The target was a barstar family protein from a Leptospiraceae bacterium.

Target sequence: MVKKDARPLYIIHGEKVHSLDDFYDEMARLTGSLTGKGPDSRNLNALLDVLRGGLAAHEYMEPITLIWSNFHLGSKFSGKADVLECIAEAENVTFRKENFECQGG

Starting antibody Fv: VH: QVQLVQSGSELKKPGASVKVSCKASEYTLTSYSLNWVKQAPGQGFEWMGWIFTGSGRPTYAQGFTGRFVFSLDTSVSTAYLQISSLKAEDTATYYCANFNSFFPHYWGQGTTVTVSS VL: DVVMTQTPPSLPVNPGEPASISCRSSQSLEKSFGSNRLHWYLQKPGQSPQLLIYKVSNRASGVPDRFSGSGSGTDFTLKISWVEAEDVGVYFCSQARISYATFGGGTKLEIK

In silico complex, binder last:
Amino acid sequence: MVKKDARPLYIIHGEKVHSLDDFYDEMARLTGSLTGKGPDSRNLNALLDVLRGGLAAHEYMEPITLIWSNFHLGSKFSGKADVLECIAEAENVTFRKENFECQGG
Amino acid sequence: QVQLVQSGSELKKPGASVKVSCKASEYTLTSYSLNWVKQAPGQGFEWMGWIFTGSGRPTYAQGFTGRFVFSLDTSVSTAYLQISSLKAEDTATYYCANFNSFFPHYWGQGTTVTVSS
Amino acid sequence: DVVMTQTPPSLPVNPGEPASISCRSSQSLEKSFGSNRLHWYLQKPGQSPQLLIYKVSNRASGVPDRFSGSGSGTDFTLKISWVEAEDVGVYFCSQARISYATFGGGTKLEIK
Repeated sequence: MVKKDARPLYIIHGEKVHSLDDFYDEMARLTGSLTGKGPDSRNLNALLDVLRGGLAAHEYMEPITLIWSNFHLGSKFSGKADVLECIAEAENVTFRKENFECQGG
Repeated sequence: QVQLVQSGSELKKPGASVKVSCKASEYTLTSYSLNWVKQAPGQGFEWMGWIFTGSGRPTYAQGFTGRFVFSLDTSVSTAYLQISSLKAEDTATYYCANFNSFFPHYWGQGTTVTVSS
Repeated sequence: DVVMTQTPPSLPVNPGEPASISCRSSQSLEKSFGSNRLHWYLQKPGQSPQLLIYKVSNRASGVPDRFSGSGSGTDFTLKISWVEAEDVGVYFCSQARISYATFGGGTKLEIK
């Protein structure tokens, strides 16, 4: 939803995240950045810059909301704690983990 | 491996400007933060801030928000530190450093800037 | 800012003897996700810093096993189980977050 004074909202589909690359694929879908594979394009410095708006669809340091939906349905993987810490360092980001129940399914 | 090669040492008068270059030997410079670190003679290190090489956006540490400008020329894989209105207290060796993840991993050889009247 | 305090500032040691360097941070470096991003560097005379130990206890490539790091939270230690002449220089601890780093004041290791 886009409103003149609404915070940009980004939702990571947690049920799709089973690896570090899956996480970056979700960020790339949401921002248009981080699309290159490998550590030269996908690393914590690049992630922090994108979260702050360096390369992305929002203004630099504009407050945003980032939701990791269905966090419990994803997998434990190497680097998950590091990306969560990176999100915590992004002062403009309000981060939430939300669990959505299946509707009709 | 990233190798960072800095420009030569400079002797300057107070009030002048200096521009230190840091050339990366690898075409992955745009994928890392490039940090600037000051070491005054006989002293430890002061982190001056960083520039993300993908966006060209600098962030300055609190003591370095005025006369200090970080910039990039990605066409020649080179980062720059410009210091204007030089003061005697700016006499130091300045390092560029390329972080790999959470820590500085690669350091340039240093550029000594001497400011004397 | 996270202030890093190193002791001692100077450490004269006989060859073959152990050495120990302390680093204390003004804030815990242990995050809720278990990371302690505390690193050690050696700056040999006339050289730029070289990474010695990263993330508290991991030796960088080529670093002899006589170097070890330990600690958590606010208190960290670098140990050299026996000192060799090539170990002379200034040792710095550092905390490095993604967006900034701070350094200890340094410990000058000298051969007596």

The site was mostly helical, with hydrophobic Leu44, Leu48 and Cys86 among polar Asn45 and acidic Asp49, Asp82, Glu85 and Glu89. Numbering is sequential along each chain; antibody residues are marked VH or VL, and unmarked residues are the target's. All structures and effects came from prediction and may not reflect real binding. The starting design was the first baseline.

The first mutant combined VL Phe33Glu and VL Arg37Thr. The phenylalanine had packed against Leu84 and Glu85, and the arginine had formed a salt bridge with Glu85. The predicted effect on binding was neutral. The glutamate lay against Ala81 and Leu84, the threonine made no lasting contact, and VH Trp50 reached Leu48, perhaps offsetting the lost bridge.

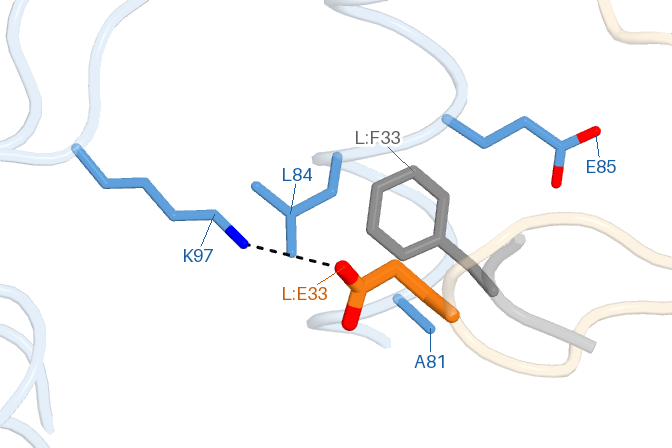
VL Phe33Glu near Ala81, Leu84 and Glu85, with the old side chain gray, the new one orange and target residues blue. In every panel, a dashed line is a polar contact in that particular model; a bond that most other predictions lack is treated as absent in the text.

VH Phe52Ile and VH Ser55Leu altered a ring resting on Asn45, Ala46 and Asp49 and a hydroxyl hydrogen-bonded to Asp49. Predicted affinity was compromised. The mutant could not be placed reliably, but leucine cannot supply that bond, and isoleucine offers no flat face.

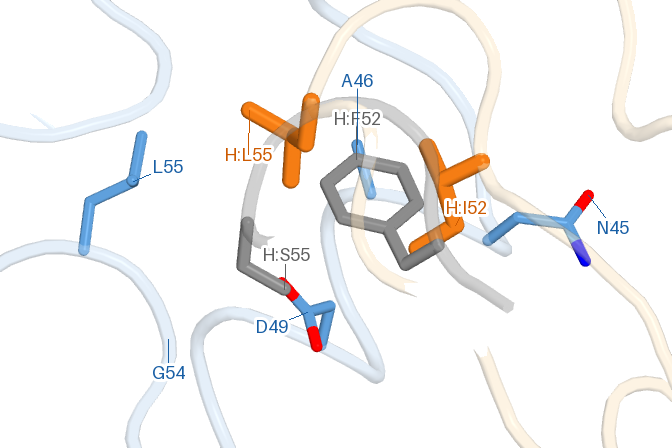
VH Phe52Ile and VH Ser55Leu near Asn45, Ala46 and Asp49.

VH Phe52Tyr and VH Ser55Glu changed the same two contacts. The computed verdict was detrimental. The binding geometry was uncertain, though a glutamate beside Asp49 would plausibly be repelled.

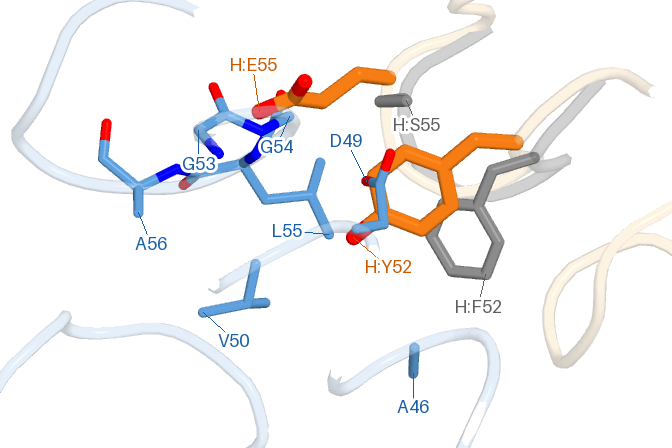
VH Phe52Tyr and VH Ser55Glu, overlaid on the baseline pose near Ala46 and Asp49.

VH Tyr32Phe, at a residue grazing Asp40, came with VH Ser55Gln, at the Asp49 hydrogen bond. The expected effect was a reduction in binding. No dependable structure emerged; glutamine can donate hydrogen bonds but may have been too long here.

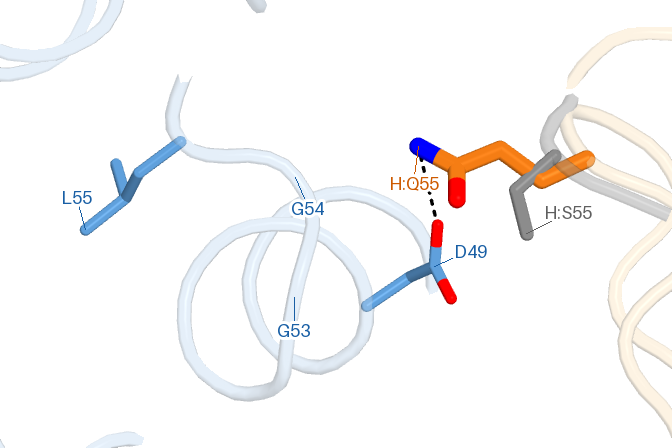
VH Ser55Gln near Asp49 and Leu55.

VH Phe102Ile and VL Phe33Leu replaced two rings, the first on Leu44 and the second on Leu84 and Glu85. Predicted affinity was essentially unaltered. The isoleucine still met Leu44 and the leucine moved to Ala81, so neither ring seemed essential in this baseline.

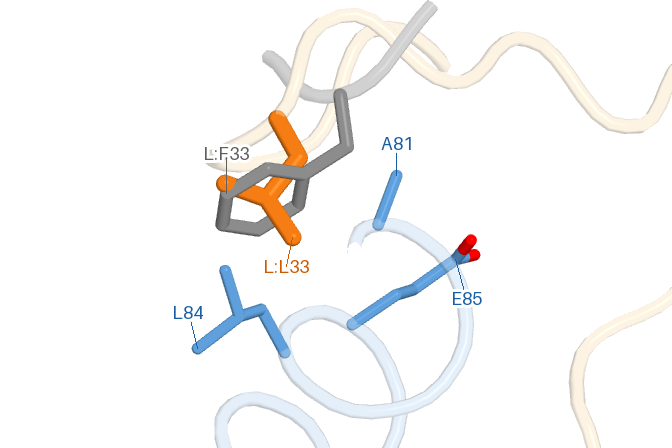
VL Phe33Leu near Ala81, Leu84 and Glu85.

VH Ser55Asn again changed the partner of Asp49, while VL Arg97Asn removed a glancing contact with Glu89. The model judged the pair detrimental and gave no trustworthy pose. Even a short amide may have been too bulky to stand in for the serine.

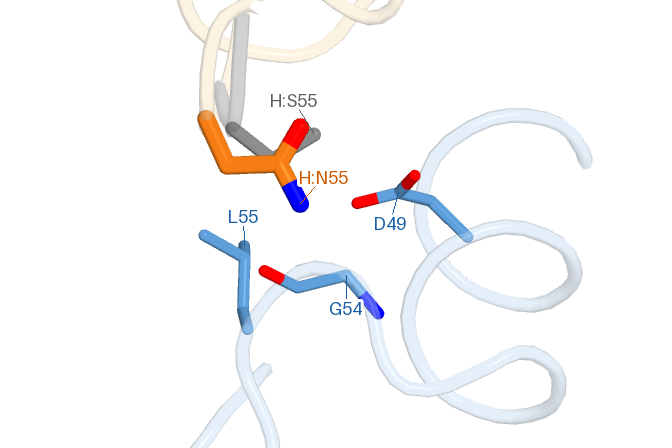
VH Ser55Asn, overlaid on the baseline pose near Asp49 and Leu55.

VH Phe102Tyr, at the Leu44 contact, accompanied VL Ile98Arg. That isoleucine had packed against Leu44, Asn45, Leu48, Cys86 and Glu89, its backbone hydrogen-bonded to Glu89. Predicted binding fell relative to the baseline. The docking was unresolved, but a charge and a hydroxyl probably suited this hydrophobic patch poorly.

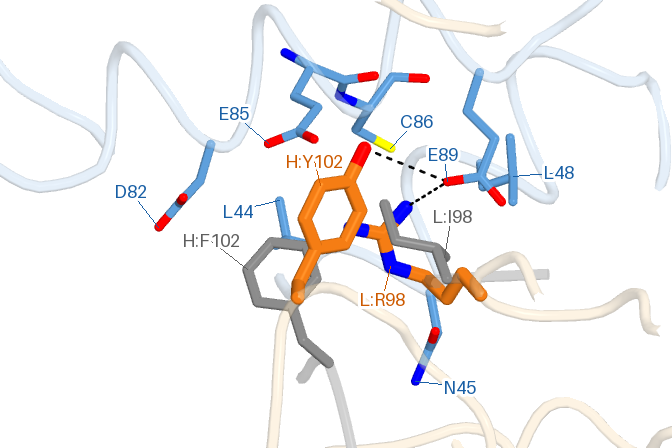
VL Ile98Arg and VH Phe102Tyr near Leu44, Leu48, Cys86 and Glu89.

VH Tyr32Phe and VH Phe52Tyr were then paired, changing the light touch on Asp40 and the ring over Asn45, Ala46 and Asp49. Expected affinity stayed about the same. The new tyrosine kept all three contacts, while the phenylalanine had no stable partner. This pointed to the VH Ser55 replacements as the likelier trouble when these two had appeared earlier.

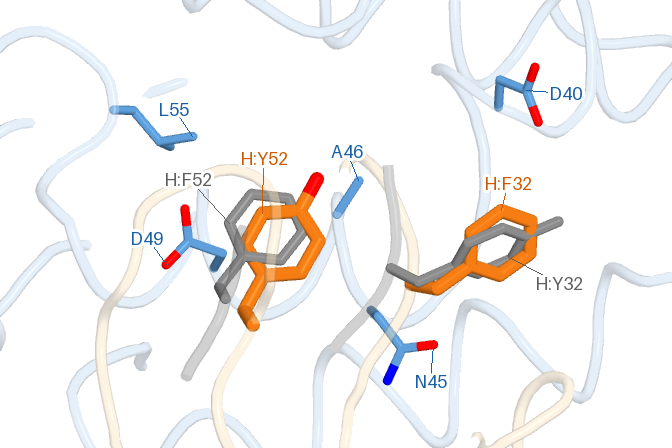
VH Phe52Tyr and VH Tyr32Phe near Asp40, Asn45, Ala46 and Asp49.

VH Ser101Asn, at a residue brushing Asn45, joined VL Phe33Glu, at the ring on Leu84 and Glu85. The computed verdict was beneficial, and this mutant became the baseline. The asparagine held no steady contact and the glutamate lay on Ala81. Elsewhere, VH Trp50 gained Leu48 and VL Lys31 formed a salt bridge with Glu85, so the benefit may have been indirect.

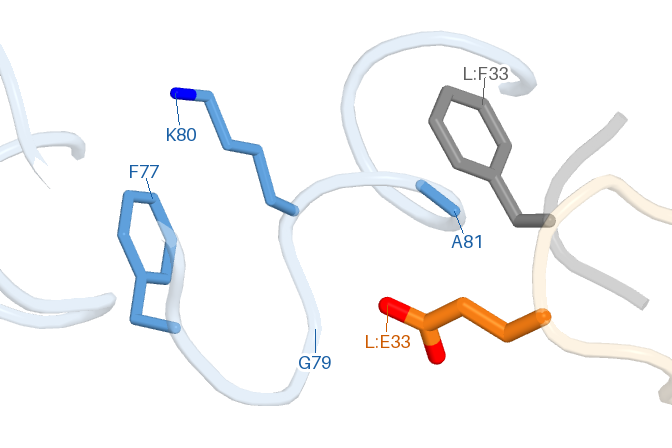
VL Phe33Glu near Lys80 and Ala81, with the earlier binder overlaid on the mutant's pose.

VH Phe52His changed the ring over Asn45, and VL Ser99Leu replaced a serine that hydrogen-bonded to Glu89 through both side chain and backbone. The predicted effect was a large reduction in binding. Without a reliable pose, either the lost hydroxyl or the smaller, more polar ring could have been responsible.

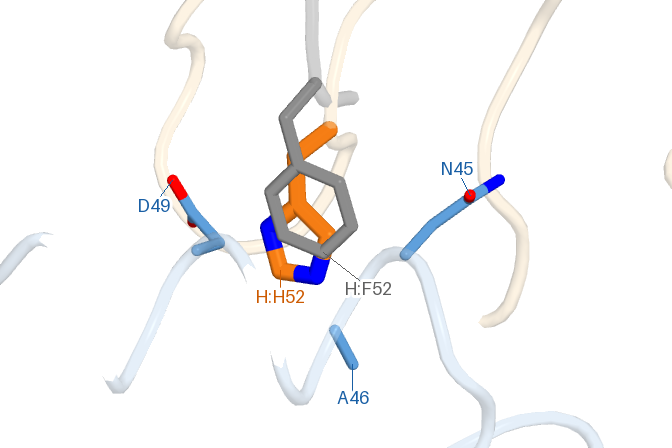
VH Phe52His near Asn45, Ala46 and Asp49.

VH Tyr32Pro removed what was by now a hydrogen bond to Asp40, and VH Phe99Ser shrank a residue that skimmed Asn45. Predicted affinity improved, and both replacements entered the baseline. The proline packed against Asn43, Asn45 and Ala46, while the serine still only skimmed Asn45. Main-chain hydrogen bonds appeared from VH Asn100 to Leu44 and from VH Ser55 to Asp49, although VH Ser31 lost Asn43, VH Trp50 lost Leu48 and VL Ile98 lost Leu44. Removing two large rings perhaps let the loops settle closer.

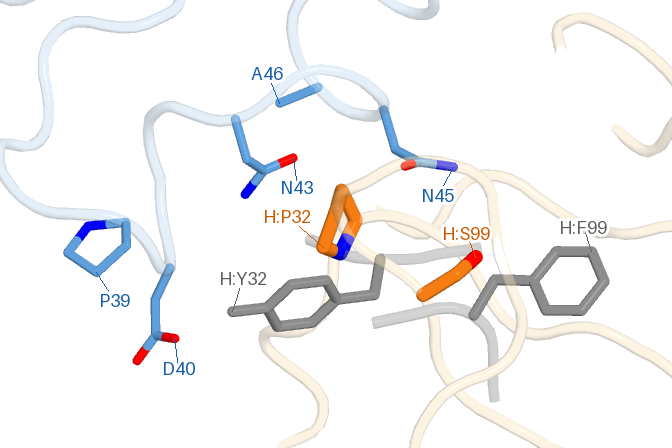
VH Tyr32Pro and VH Phe99Ser near Asp40, Asn43, Asn45 and Ala46.

VL Arg37Ala removed salt bridges to Asp82 and Glu85, while VL Ile98Trp enlarged the residue on Leu48, Cys86 and Glu89. The model rated this strongly detrimental. The alanine had no lasting contact and the tryptophan kept only Glu89, though VL Arg97 gained a bridge to Glu85. Since losing VL Arg37 had once been tolerated, the oversized ring was a suspect, but the baseline had since changed.

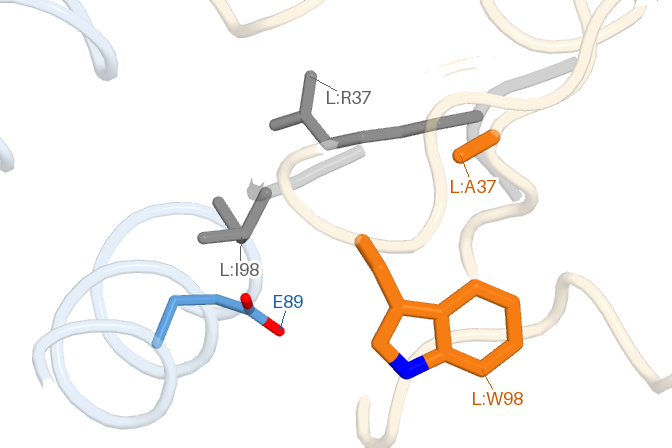
VL Ile98Trp and VL Arg37Ala, with Glu89 drawn and the earlier binder overlaid on the mutant's pose.

VH Phe52Tyr, at a ring now contacting Asn45, Leu48, Asp49 and Arg52, came with VL Ser35Asp, at the fringe of Asp82 and Glu85. Expected binding dropped sharply. The aspartate sat near the like charge of Asp82, and the tyrosine traded Leu48 and Arg52 for Ala46. VH Ser33 lost Asn45 and VH Ser55 lost its backbone bond to Asp49, despite new contacts from VH Trp50 and VH Arg57. Repulsion was a plausible cause, though the tyrosine may also have fitted this baseline less well.

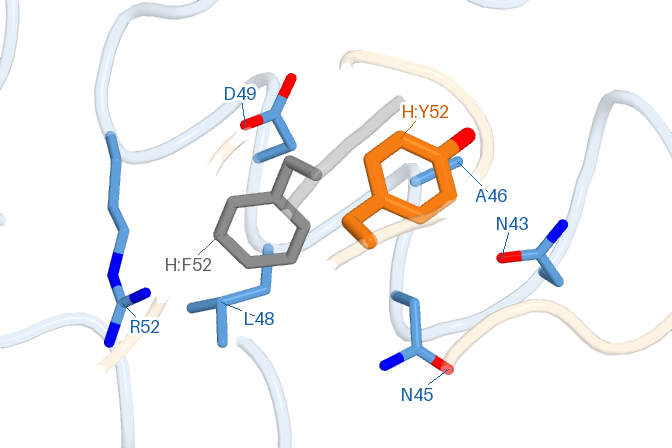
VH Phe52Tyr near Asn45, Leu48, Asp49 and Arg52.

VH Ser55Gly removed a side chain bonded to Asp49 and touching Leu55. Its companion, VH Phe102Leu, replaced a ring that now spanned Leu44, Asn45, Leu48 and Cys86. Predicted affinity was severely compromised. The glycine made no persistent contact and the leucine retained only Leu44. The ring had probably come to matter more than when isoleucine was tolerated there.

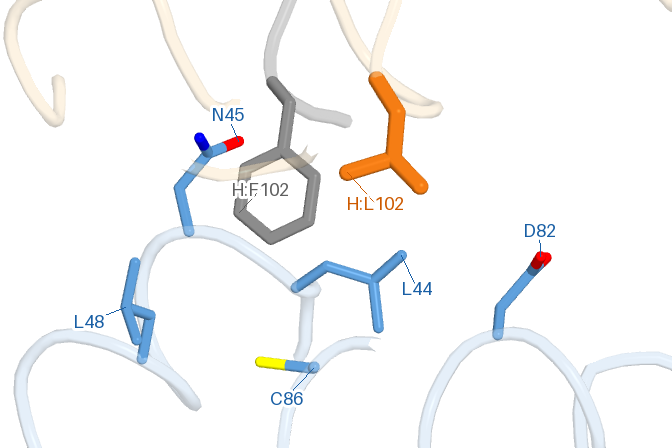
VH Phe102Leu near Leu44, Asn45, Leu48 and Cys86.

VH Ser33Gly removed a hydrogen bond and packing with Asn45, and VL Ile98Val shortened the side chain on Leu48, Cys86 and Glu89. The computed verdict was strongly beneficial, and both were kept. The glycine only grazed Asn45, and the valine retained Leu48 and Glu89. These local losses did not explain the gain, but VH Ser99 and the backbone of VH Asn101 now hydrogen-bonded to Asn45, suggesting a better-seated CDR-H3.

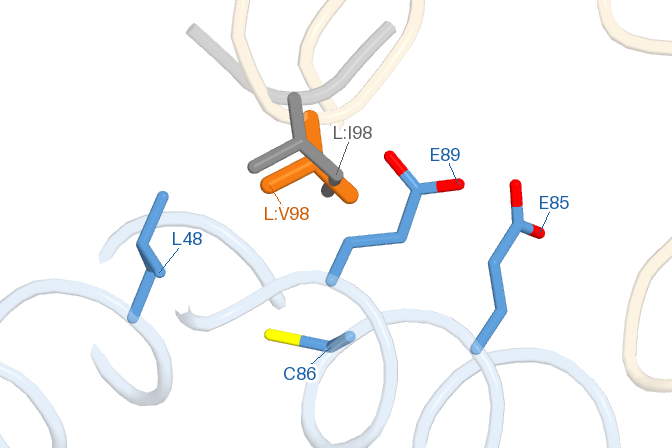
VL Ile98Val near Leu48, Cys86 and Glu89.

That mutant was the best overall, predicted to bind far better than the start, with a confidently modelled interface. It carried VH Tyr32Pro, Ser33Gly, Phe99Ser and Ser101Asn, together with VL Phe33Glu and Ile98Val.

Final design: VH: QVQLVQSGSELKKPGASVKVSCKASEYTLTSPGLNWVKQAPGQGFEWMGWIFTGSGRPTYAQGFTGRFVFSLDTSVSTAYLQISSLKAEDTATYYCANSNNFFPHYWGQGTTVTVSS VL: DVVMTQTPPSLPVNPGEPASISCRSSQSLEKSEGSNRLHWYLQKPGQSPQLLIYKVSNRASGVPDRFSGSGSGTDFTLKISWVEAEDVGVYFCSQARVSYATFGGGTKLEIK

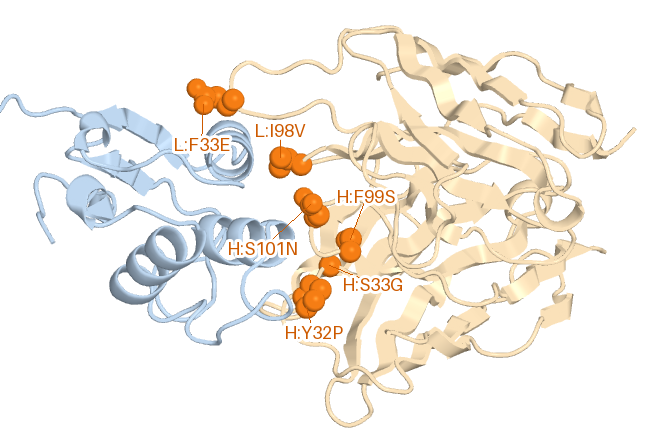
The final complex, with the target pale blue, the binder pale orange and side chains that differ from the start as orange spheres.

The predictions favored phenylalanine at VH 102 and a compact hydrophobic residue at VL 98 to cover the patch of Leu44, Leu48 and Cys86. Around Asn45 they favored small residues at VH 32, 33 and 99, with hydrogen bonds from CDR-H3. Asp49 was best served by phenylalanine at VH 52 and serine at VH 55; every mutant lacking that serine fared worse. The acidic face of Asp82, Glu85 and Glu89 paired with VL Lys31, Arg37 and Lys55, while VL Glu33 reached the target's Lys97. Because replacements always came in pairs, the warnings remained inferences: avoid bulk or charge at VL 98, new acids beside Asp49 or Asp82, and the assumption that a replacement tolerated in one baseline will suit the next.